# Interface mutations in a minibinder against acireductone dioxygenase

The target was acireductone dioxygenase from Xanthomonas axonopodis pv. citri.

Target sequence: MSRLRIFADTNPATPEFDSRDGDAIAAELVKIGVTFERWHASAPVEPGATPEQVMDAYRADIDRISAERGFKTVDVVSIAPDNPKREEMRAKFLDEHFHKEDEVRFFVAGSGLFTLHVDAKVYEIECVKDDLIAVPDGTLHWFDMGPEPHFVAIRFFTEPDGWVGHFTGTEIAKQFPRYAPKKPHKAS

Starting binder sequence: MMTKEEFRRELSRAFDEFKDEQARYYGLSAGDPLFAELLMRIDKNPLSEDFLRVQDEGKEMARRLRREYLESQ

Co-folded model of the target and the binder:
Amino acid sequence: MSRLRIFADTNPATPEFDSRDGDAIAAELVKIGVTFERWHASAPVEPGATPEQVMDAYRADIDRISAERGFKTVDVVSIAPDNPKREEMRAKFLDEHFHKEDEVRFFVAGSGLFTLHVDAKVYEIECVKDDLIAVPDGTLHWFDMGPEPHFVAIRFFTEPDGWVGHFTGTEIAKQFPRYAPKKPHKAS
Amino acid sequence: MMTKEEFRRELSRAFDEFKDEQARYYGLSAGDPLFAELLMRIDKNPLSEDFLRVQDEGKEMARRLRREYLESQ
Repeated sequence: MSRLRIFADTNPATPEFDSRDGDAIAAELVKIGVTFERWHASAPVEPGATPEQVMDAYRADIDRISAERGFKTVDVVSIAPDNPKREEMRAKFLDEHFHKEDEVRFFVAGSGLFTLHVDAKVYEIECVKDDLIAVPDGTLHWFDMGPEPHFVAIRFFTEPDGWVGHFTGTEIAKQFPRYAPKKPHKAS
Repeated sequence: MMTKEEFRRELSRAFDEFKDEQARYYGLSAGDPLFAELLMRIDKNPLSEDFLRVQDEGKEMARRLRREYLESQ
């Protein structure tokens, strides 16, 4: 179940908002220019499937979304809990960073914690299968896949952005709780 | 005097310059389509030596700029 918690960036202990209601989540995120939608991830893919397998399974959807919304770059993040490099992969995304291009993330399996830092507030989004999140360029964020990562996400960008993340140099992400889902293999 | 937003723009400008430096490291210009393809390949291979080097250098630049910003407040 998707969840949104909102914190003041100086108070990671107490959220100002906490909901698992999709409409309430979308209503809060639209205030900061972020689109939250629930799509239907129809093709069964398992976390750890290769990017090619995921792209093949979603090719028609990828082509349609990219054409309709003007996305030019697509990639896939896919990882299972038994990946021996999971801690190194997790560490790559945990620091606050930004992209210079609009980004859409579509979760087609599993879950992850996608956190945004906007206007002195932190928006912690637990993303699950069927969630689509559209984020405007320049939005500060980090992603925590958890210690036993289990997800597949398709990412869309408006321009080619073949660059390692643009880091802010802050350690703010370390002040917020790390993602620790109870049973990483639960599909709900 | 520098606002948080002005600092973020300064970071973005510094990363543009950093991209030019990385292109020269690989013997390319920043506008070369071969460099864009190389960057995408590096980004998709986050455990490669190229990814680790670029990430470490970018993080260090960002930390230095942030330290200067905080000291200027």

All structures and binding effects were computed with a model rather than measured.

## The target's W163–T170 loop and its neighbors

Design 1 introduced F15Y/D43G/R66Y, one mutation in each binder helix. Originally, F15 lay against target H166 and F167, D43 contacted target G162 and W163 and hydrogen-bonded to the V164 backbone, and R66 rested on target G169 and T170. The design ranked far better and became the parent sequence. Y15 gained a hydrogen bond to the target F167 backbone, Y66 kept the arginine's partners, and G43 made little contact, while binder L39 formed a backbone hydrogen bond to target W163. The added hydroxyl and smaller residue 43 may have improved the fit, but their effects were not separated.

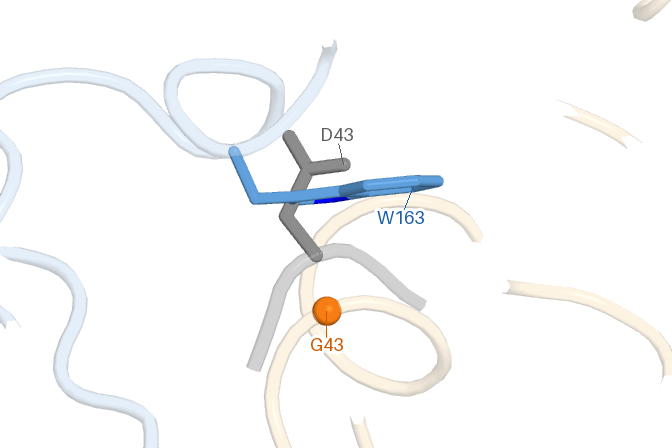
D43G near target W163, with the old binder overlaid on the new pose (old side chain gray, new residue orange, target blue). The close-ups each come from a single predicted structure, whose polar contacts are dashed; the text counts only contacts that most of the models share.

Design 2 made the helix 1 mutation L11F, replacing a leucine that touched target T168. The modelled interaction got stronger, and this became the parent sequence. The binder shifted, placing F11 against target F98 and H166 and binder F7 against F98, while binder K4 and R8 formed salt bridges to target D119 and D137. Aromatic packing probably favored this placement, although binder Y15 lost its bond to target F167.

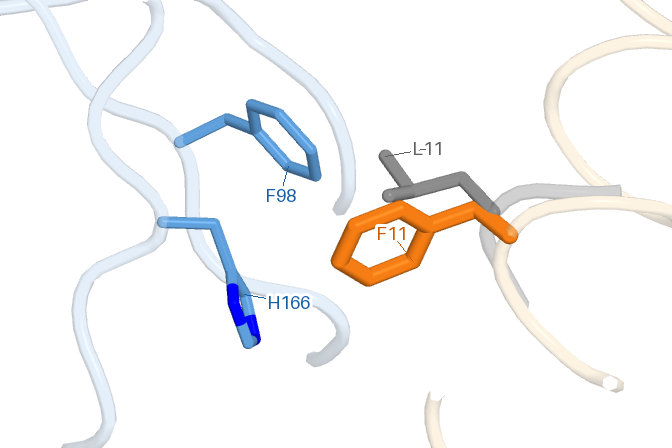
L11F beside target F98 and H166, with the old binder overlaid on the new pose.

Design 3 combined F11L/S12D/G43N/Q55M. In the parent sequence, F11 contacted target F98 and H166, S12 and G43 only grazed the target, and Q55 in helix 3 lay against target W163 and V164 and hydrogen-bonded to the G165 backbone. The combination ranked worse. In a shifted pose, D12 paired with target K100, L11 touched F98, N43 touched W163, and M55 met K92 and F167. Methionine cannot replace glutamine's amide hydrogen bond, which may have contributed.

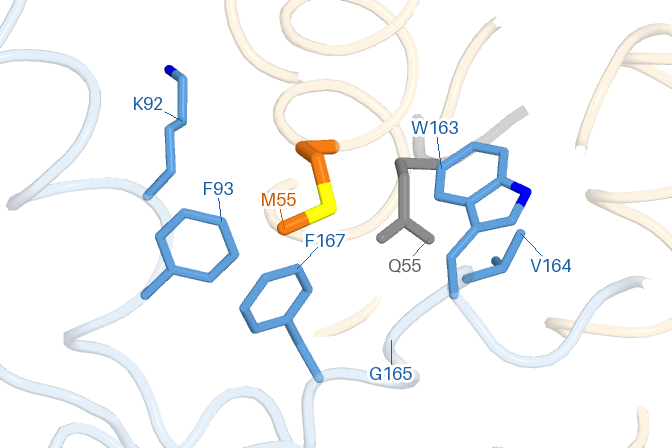
Q55M among target K92, W163, G165 and F167.

In design 4, F11R/Y15N/G43A altered the glycine near target W163 and two binder rings touching target H166, of which Y15 also hydrogen-bonded to target D161. It was far inferior by the score. The binder moved, leaving R11 on target T168, N15 on H166 and A43 on W163. Losing both aromatic surfaces was a plausible cause.

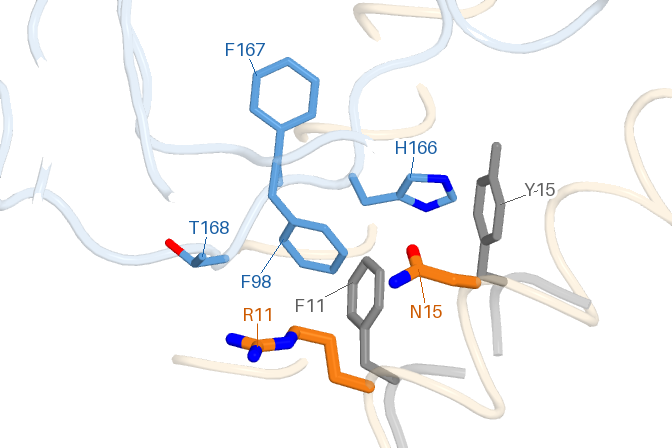
Y15N and F11R near target F98, H166 and T168, with the old binder overlaid on the new pose.

Design 5 carried M40E/L47S/Q55M. Binder M40 in helix 2 had contacted target T73 and P160, L47 in the following loop had covered target K85, E88 and M89, and Q55 had bonded to target G165. These mutations were expected to hurt greatly. No reliable pose emerged, so a cost from making two hydrophobic contacts polar remained conjecture.

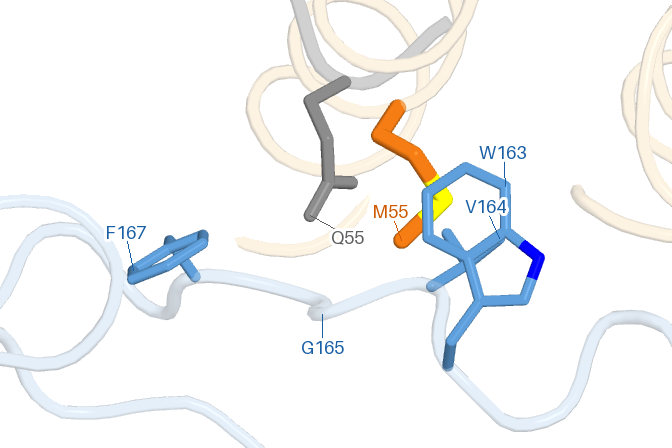
Q55M overlaid on the parent pose, near target W163, V164, G165 and F167.

## Binder helix 1 and the loop between helices 2 and 3

Design 6 tested R8Y, at an arginine that made a salt bridge and a hydrogen bond with target D137. The ranking was essentially unchanged, and the parent sequence kept R8. Y8 lay against target G138 and hydrogen-bonded to its backbone, perhaps exchanging one interaction for another of similar value.

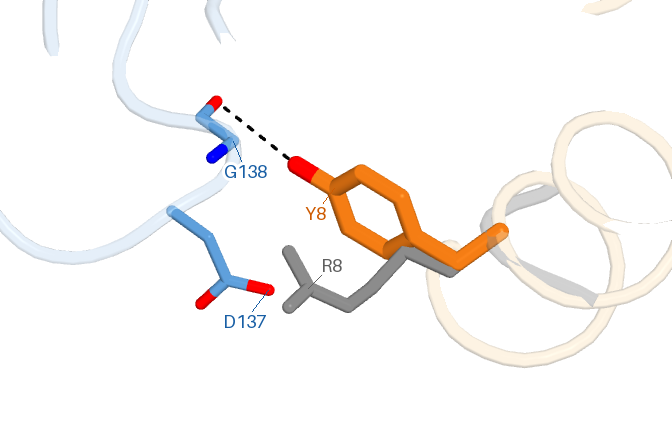
R8Y beside target D137 and G138.

Design 7 introduced Y15D alone, where the tyrosine had touched target K100, D161 and H166. The modelled interaction became much weaker. D15 formed a salt bridge with target K100 but sat close to the negatively charged D161, and binder K19 approached the positively charged K100. Repulsion and loss of the ring's packing and hydrogen bond probably outweighed the new ion pair.

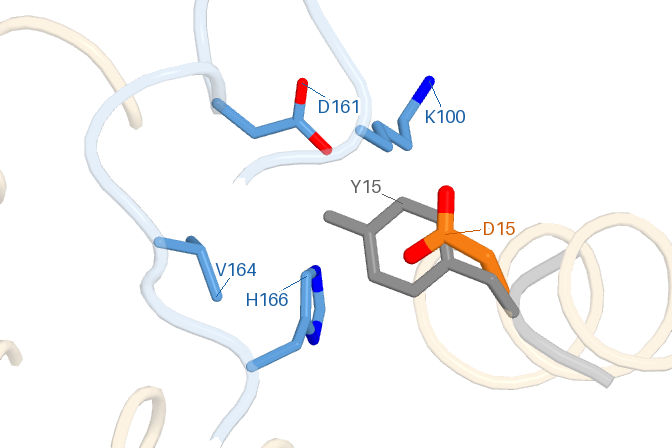
Y15D among target K100, D161, V164 and H166.

In design 8, K19I/M40V/P46I replaced a lysine paired with target D161, the methionine on target T73 and P160, and a loop proline that touched target M89 and bonded through its backbone to K92. This design ranked worse. I19 scarcely reached target D161, V40 retained only P160, and I46 met M89 and F93 without the K92 bond. The added hydrophobic contact may not have repaid the lost polar interactions.

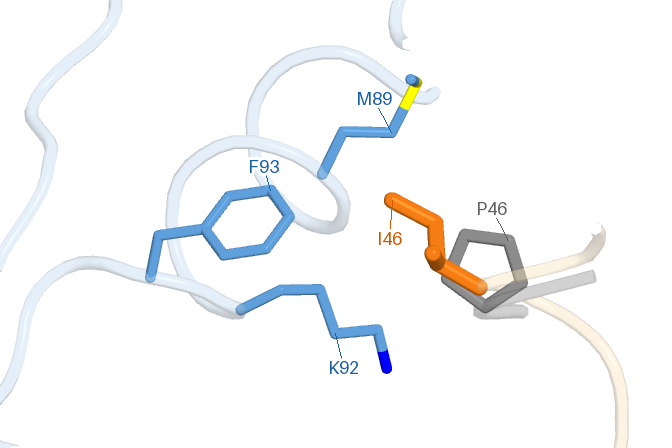
P46I near target M89, K92 and F93.

Design 9 combined F11L/G43D/L47P/Q55M. Binder F11 had engaged target F98 and H166, G43 had skirted D75 and W163, L47 had covered K85, E88 and M89, and Q55 had bonded to G165. The result was inferior by the score. In the shifted complex, L11 met target T168, D43 paired with K92, P47 touched E88, M89 and K92, and M55 reached K92 and F167. As in design 3, loss of the glutamine's hydrogen bond was one possible cost.

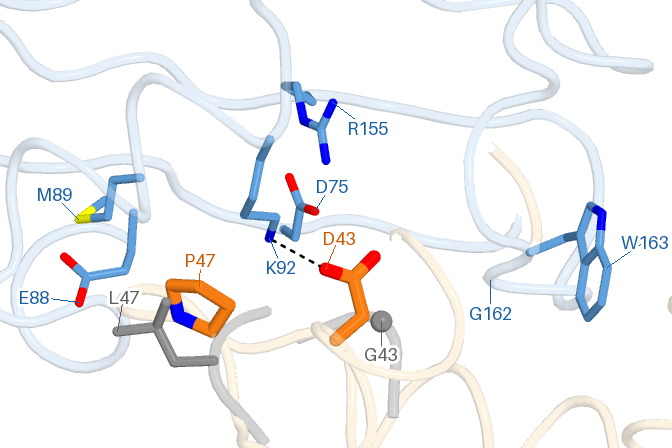
L47P and G43D near target E88, M89, K92 and W163.

## Binder contacts around target P160, W163 and H166

Design 10 introduced L39P/M40K/L52F/Q55M. Binder L39 and Q55 had hydrogen-bonded to target W163 and G165, respectively, M40 had rested on target P160, and L52 had brushed target K92. It ranked far worse, and its placement was uncertain. Proline may have disrupted helix 2, although no mutation could be blamed individually.

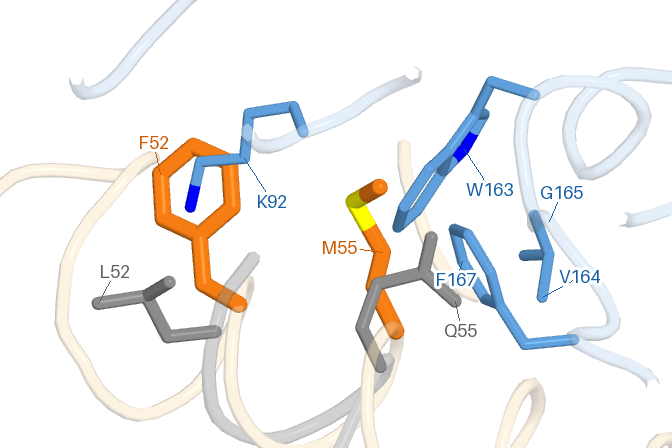
Q55M and L52F overlaid on the parent pose, near target K92, W163 and G165.

Design 11, F11A/L39I/I42L/L47Y, changed binder residues that contacted target F98, D161, W163 and M89, respectively. The modelled interaction got much weaker. With no dependable structure, disturbed packing at several hydrophobic positions was only a tentative explanation.

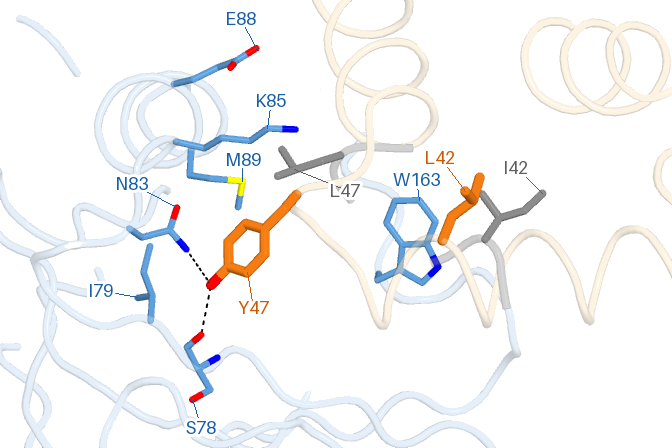
L47Y and I42L with target K85, E88, M89 and W163.

In design 12, K4N/Y15Q/A62F replaced the lysine paired with target D119 and two binder residues touching target H166. The set was expected to hurt substantially, and the new contacts could not be assigned. Removing the ring at position 15 or crowding position 62 in helix 3 might have been responsible.

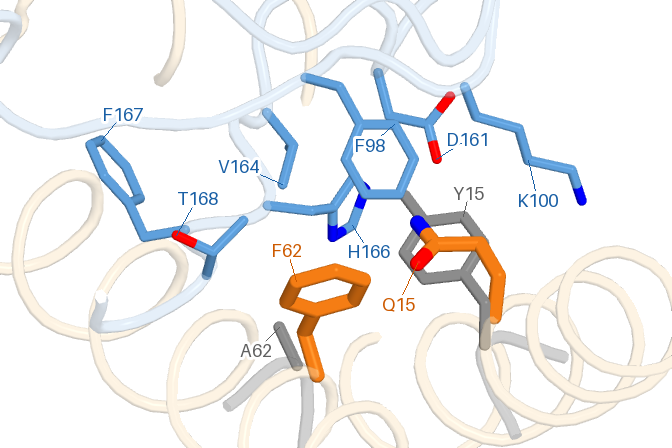
Y15Q and A62F with target K100, D161 and H166.

Design 13 carried Y15R/L39V/I42W/L47K. Binder Y15 and L39 had both contacted target D161, while I42 lay on target W163 and L47 on K85, E88 and M89. It proved far inferior by the score and yielded no trustworthy pose. The result was consistent with a preference for a ring at position 15, although the accompanying mutations confounded that reading.

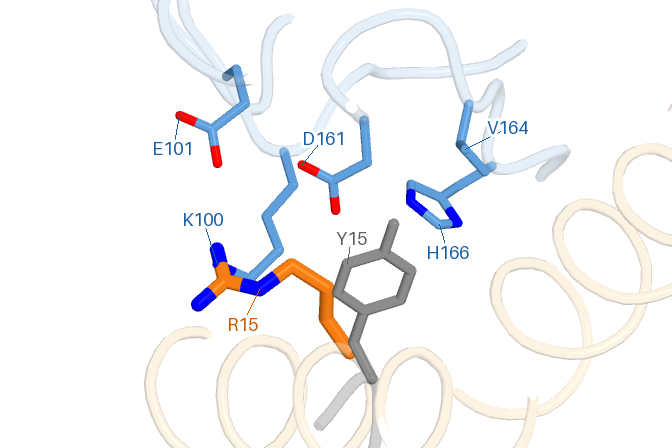
Y15R overlaid on the parent pose, near target K100, D161 and H166.

Design 14 applied Y15Q/M40I/G43W/A62Y. Binder Y15 and A62 had touched target H166, M40 had touched P160, and G43 had sat near D75 and W163. The design ranked far worse. Its binding mode was unresolved, but large rings in place of glycine and alanine could have obstructed close approach, compounding the loss of Y15.

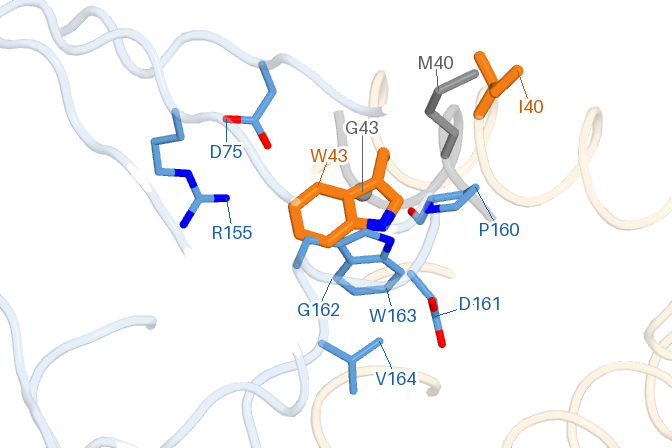
G43W and M40I overlaid on the parent pose, near target D75, P160 and W163.

## The target's K85–K92 segment and the L140/T168 surface

Design 15 combined F7L/L47V/A62M/Y66H. Binder F7 had contacted target F98, L47 the K85–M89 stretch, A62 target H166, and Y66 target L140 and T168. A much weaker modelled interaction resulted. The complex could not be placed reliably, so contacts offered no explanation.

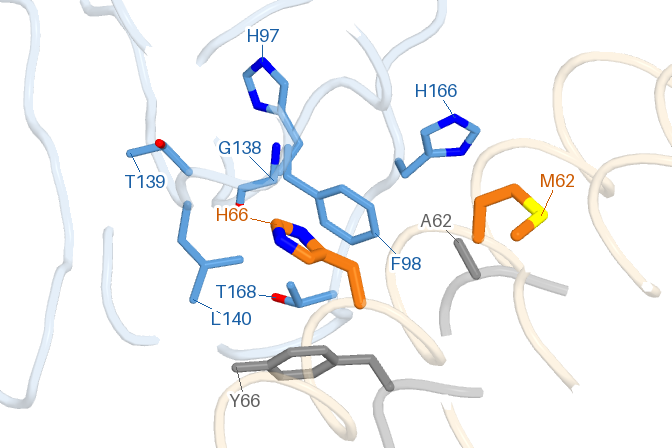
Y66H and A62M overlaid on the parent pose, near target L140, H166 and T168.

Design 16 introduced F11L/M40A/F51H/L52F into the parent sequence, still that of design 2. Binder F11 had contacted target F98 and H166, and M40 target T73 and P160; in helix 3, F51 lay on target W163 and L52 hardly reached K92. The design was superior by the score, and all four mutations were carried forward. In a shifted pose, F52 spread across target K85, E88, M89 and K92, while H51 kept the W163 contact and hydrogen-bonded to K92. A40 still touched target P160, and L11 made little contact. Binder E49 paired with target K85, and binder Y15 regained its bond to target F167. The helix 3 gains plausibly outweighed the lost contacts of binder K4, F7 and R8, although no mutation was isolated.

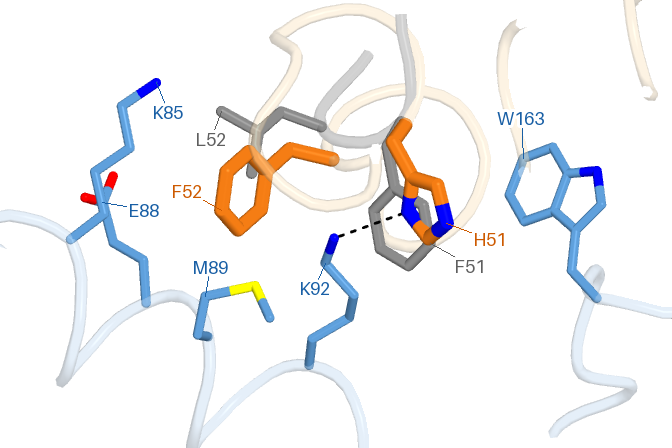
L52F and F51H near target K85, E88, M89, K92 and W163, with the old binder overlaid on the new pose.

Design 17 made R8Y in this parent sequence, where the arginine only grazed target L140. It ranked about the same and was not retained. Y8 and binder A62 gained contact with target T168, apparently to little effect.

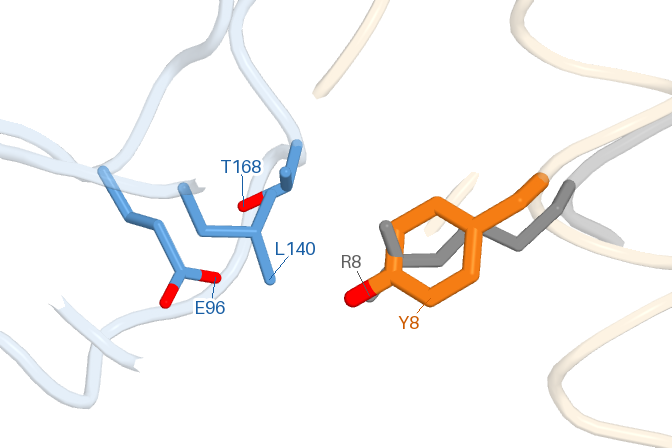
R8Y near target E96, L140 and T168.

## The interface as a whole

Design 16 was the best overall and ranked far better than the start, from which it differed by F15Y/M40A/D43G/F51H/L52F/R66Y.

Final binder sequence: MMTKEEFRRELSRAYDEFKDEQARYYGLSAGDPLFAELLARIGKNPLSEDHFRVQDEGKEMARRLYREYLESQ

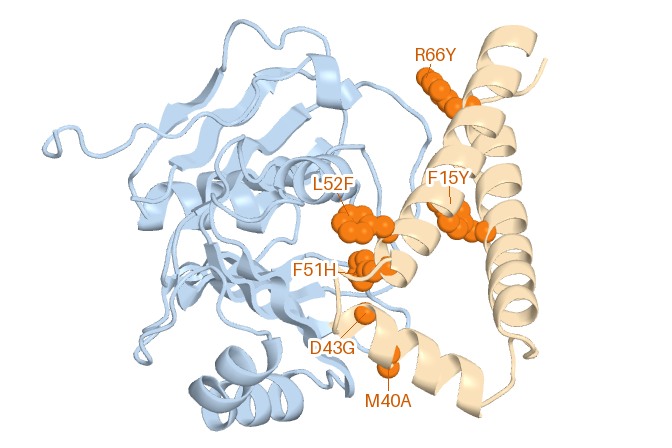
The final complex, with the target pale blue, the binder pale orange and side chains that differ from the start as orange spheres.

The predictions favored a binder that combined hydrophobic packing with backbone hydrogen bonds along the target's P160–T170 loop. Tyrosine at binder position 15 and glutamine at 55 supplied such bonds, as did the L39 backbone. Aliphatic binder residues I42 and V54 covered target W163, small residues at 40, 43 and 62 appeared to allow close approach, and Y66 rested on target G169 and T170. On the target's K85–D95 segment, the favored arrangement used an aromatic residue at binder position 52, a hydrogen-bonding ring at 51, the P46–L47 loop and complementary charges: binder E49 against target K85, and K59 and R63 against target D95. Most of these preferences came from grouped mutations or modelled contacts alone.

The predictions most directly disfavored aspartate at binder position 15. Every design that removed that ring, replaced L47 or Q55, or enlarged A62 also ranked worse, although the others all carried several mutations. Phenylalanine at binder position 11 was expected to help in one pose but was dispensable in another, and position 8 accepted arginine or tyrosine about equally.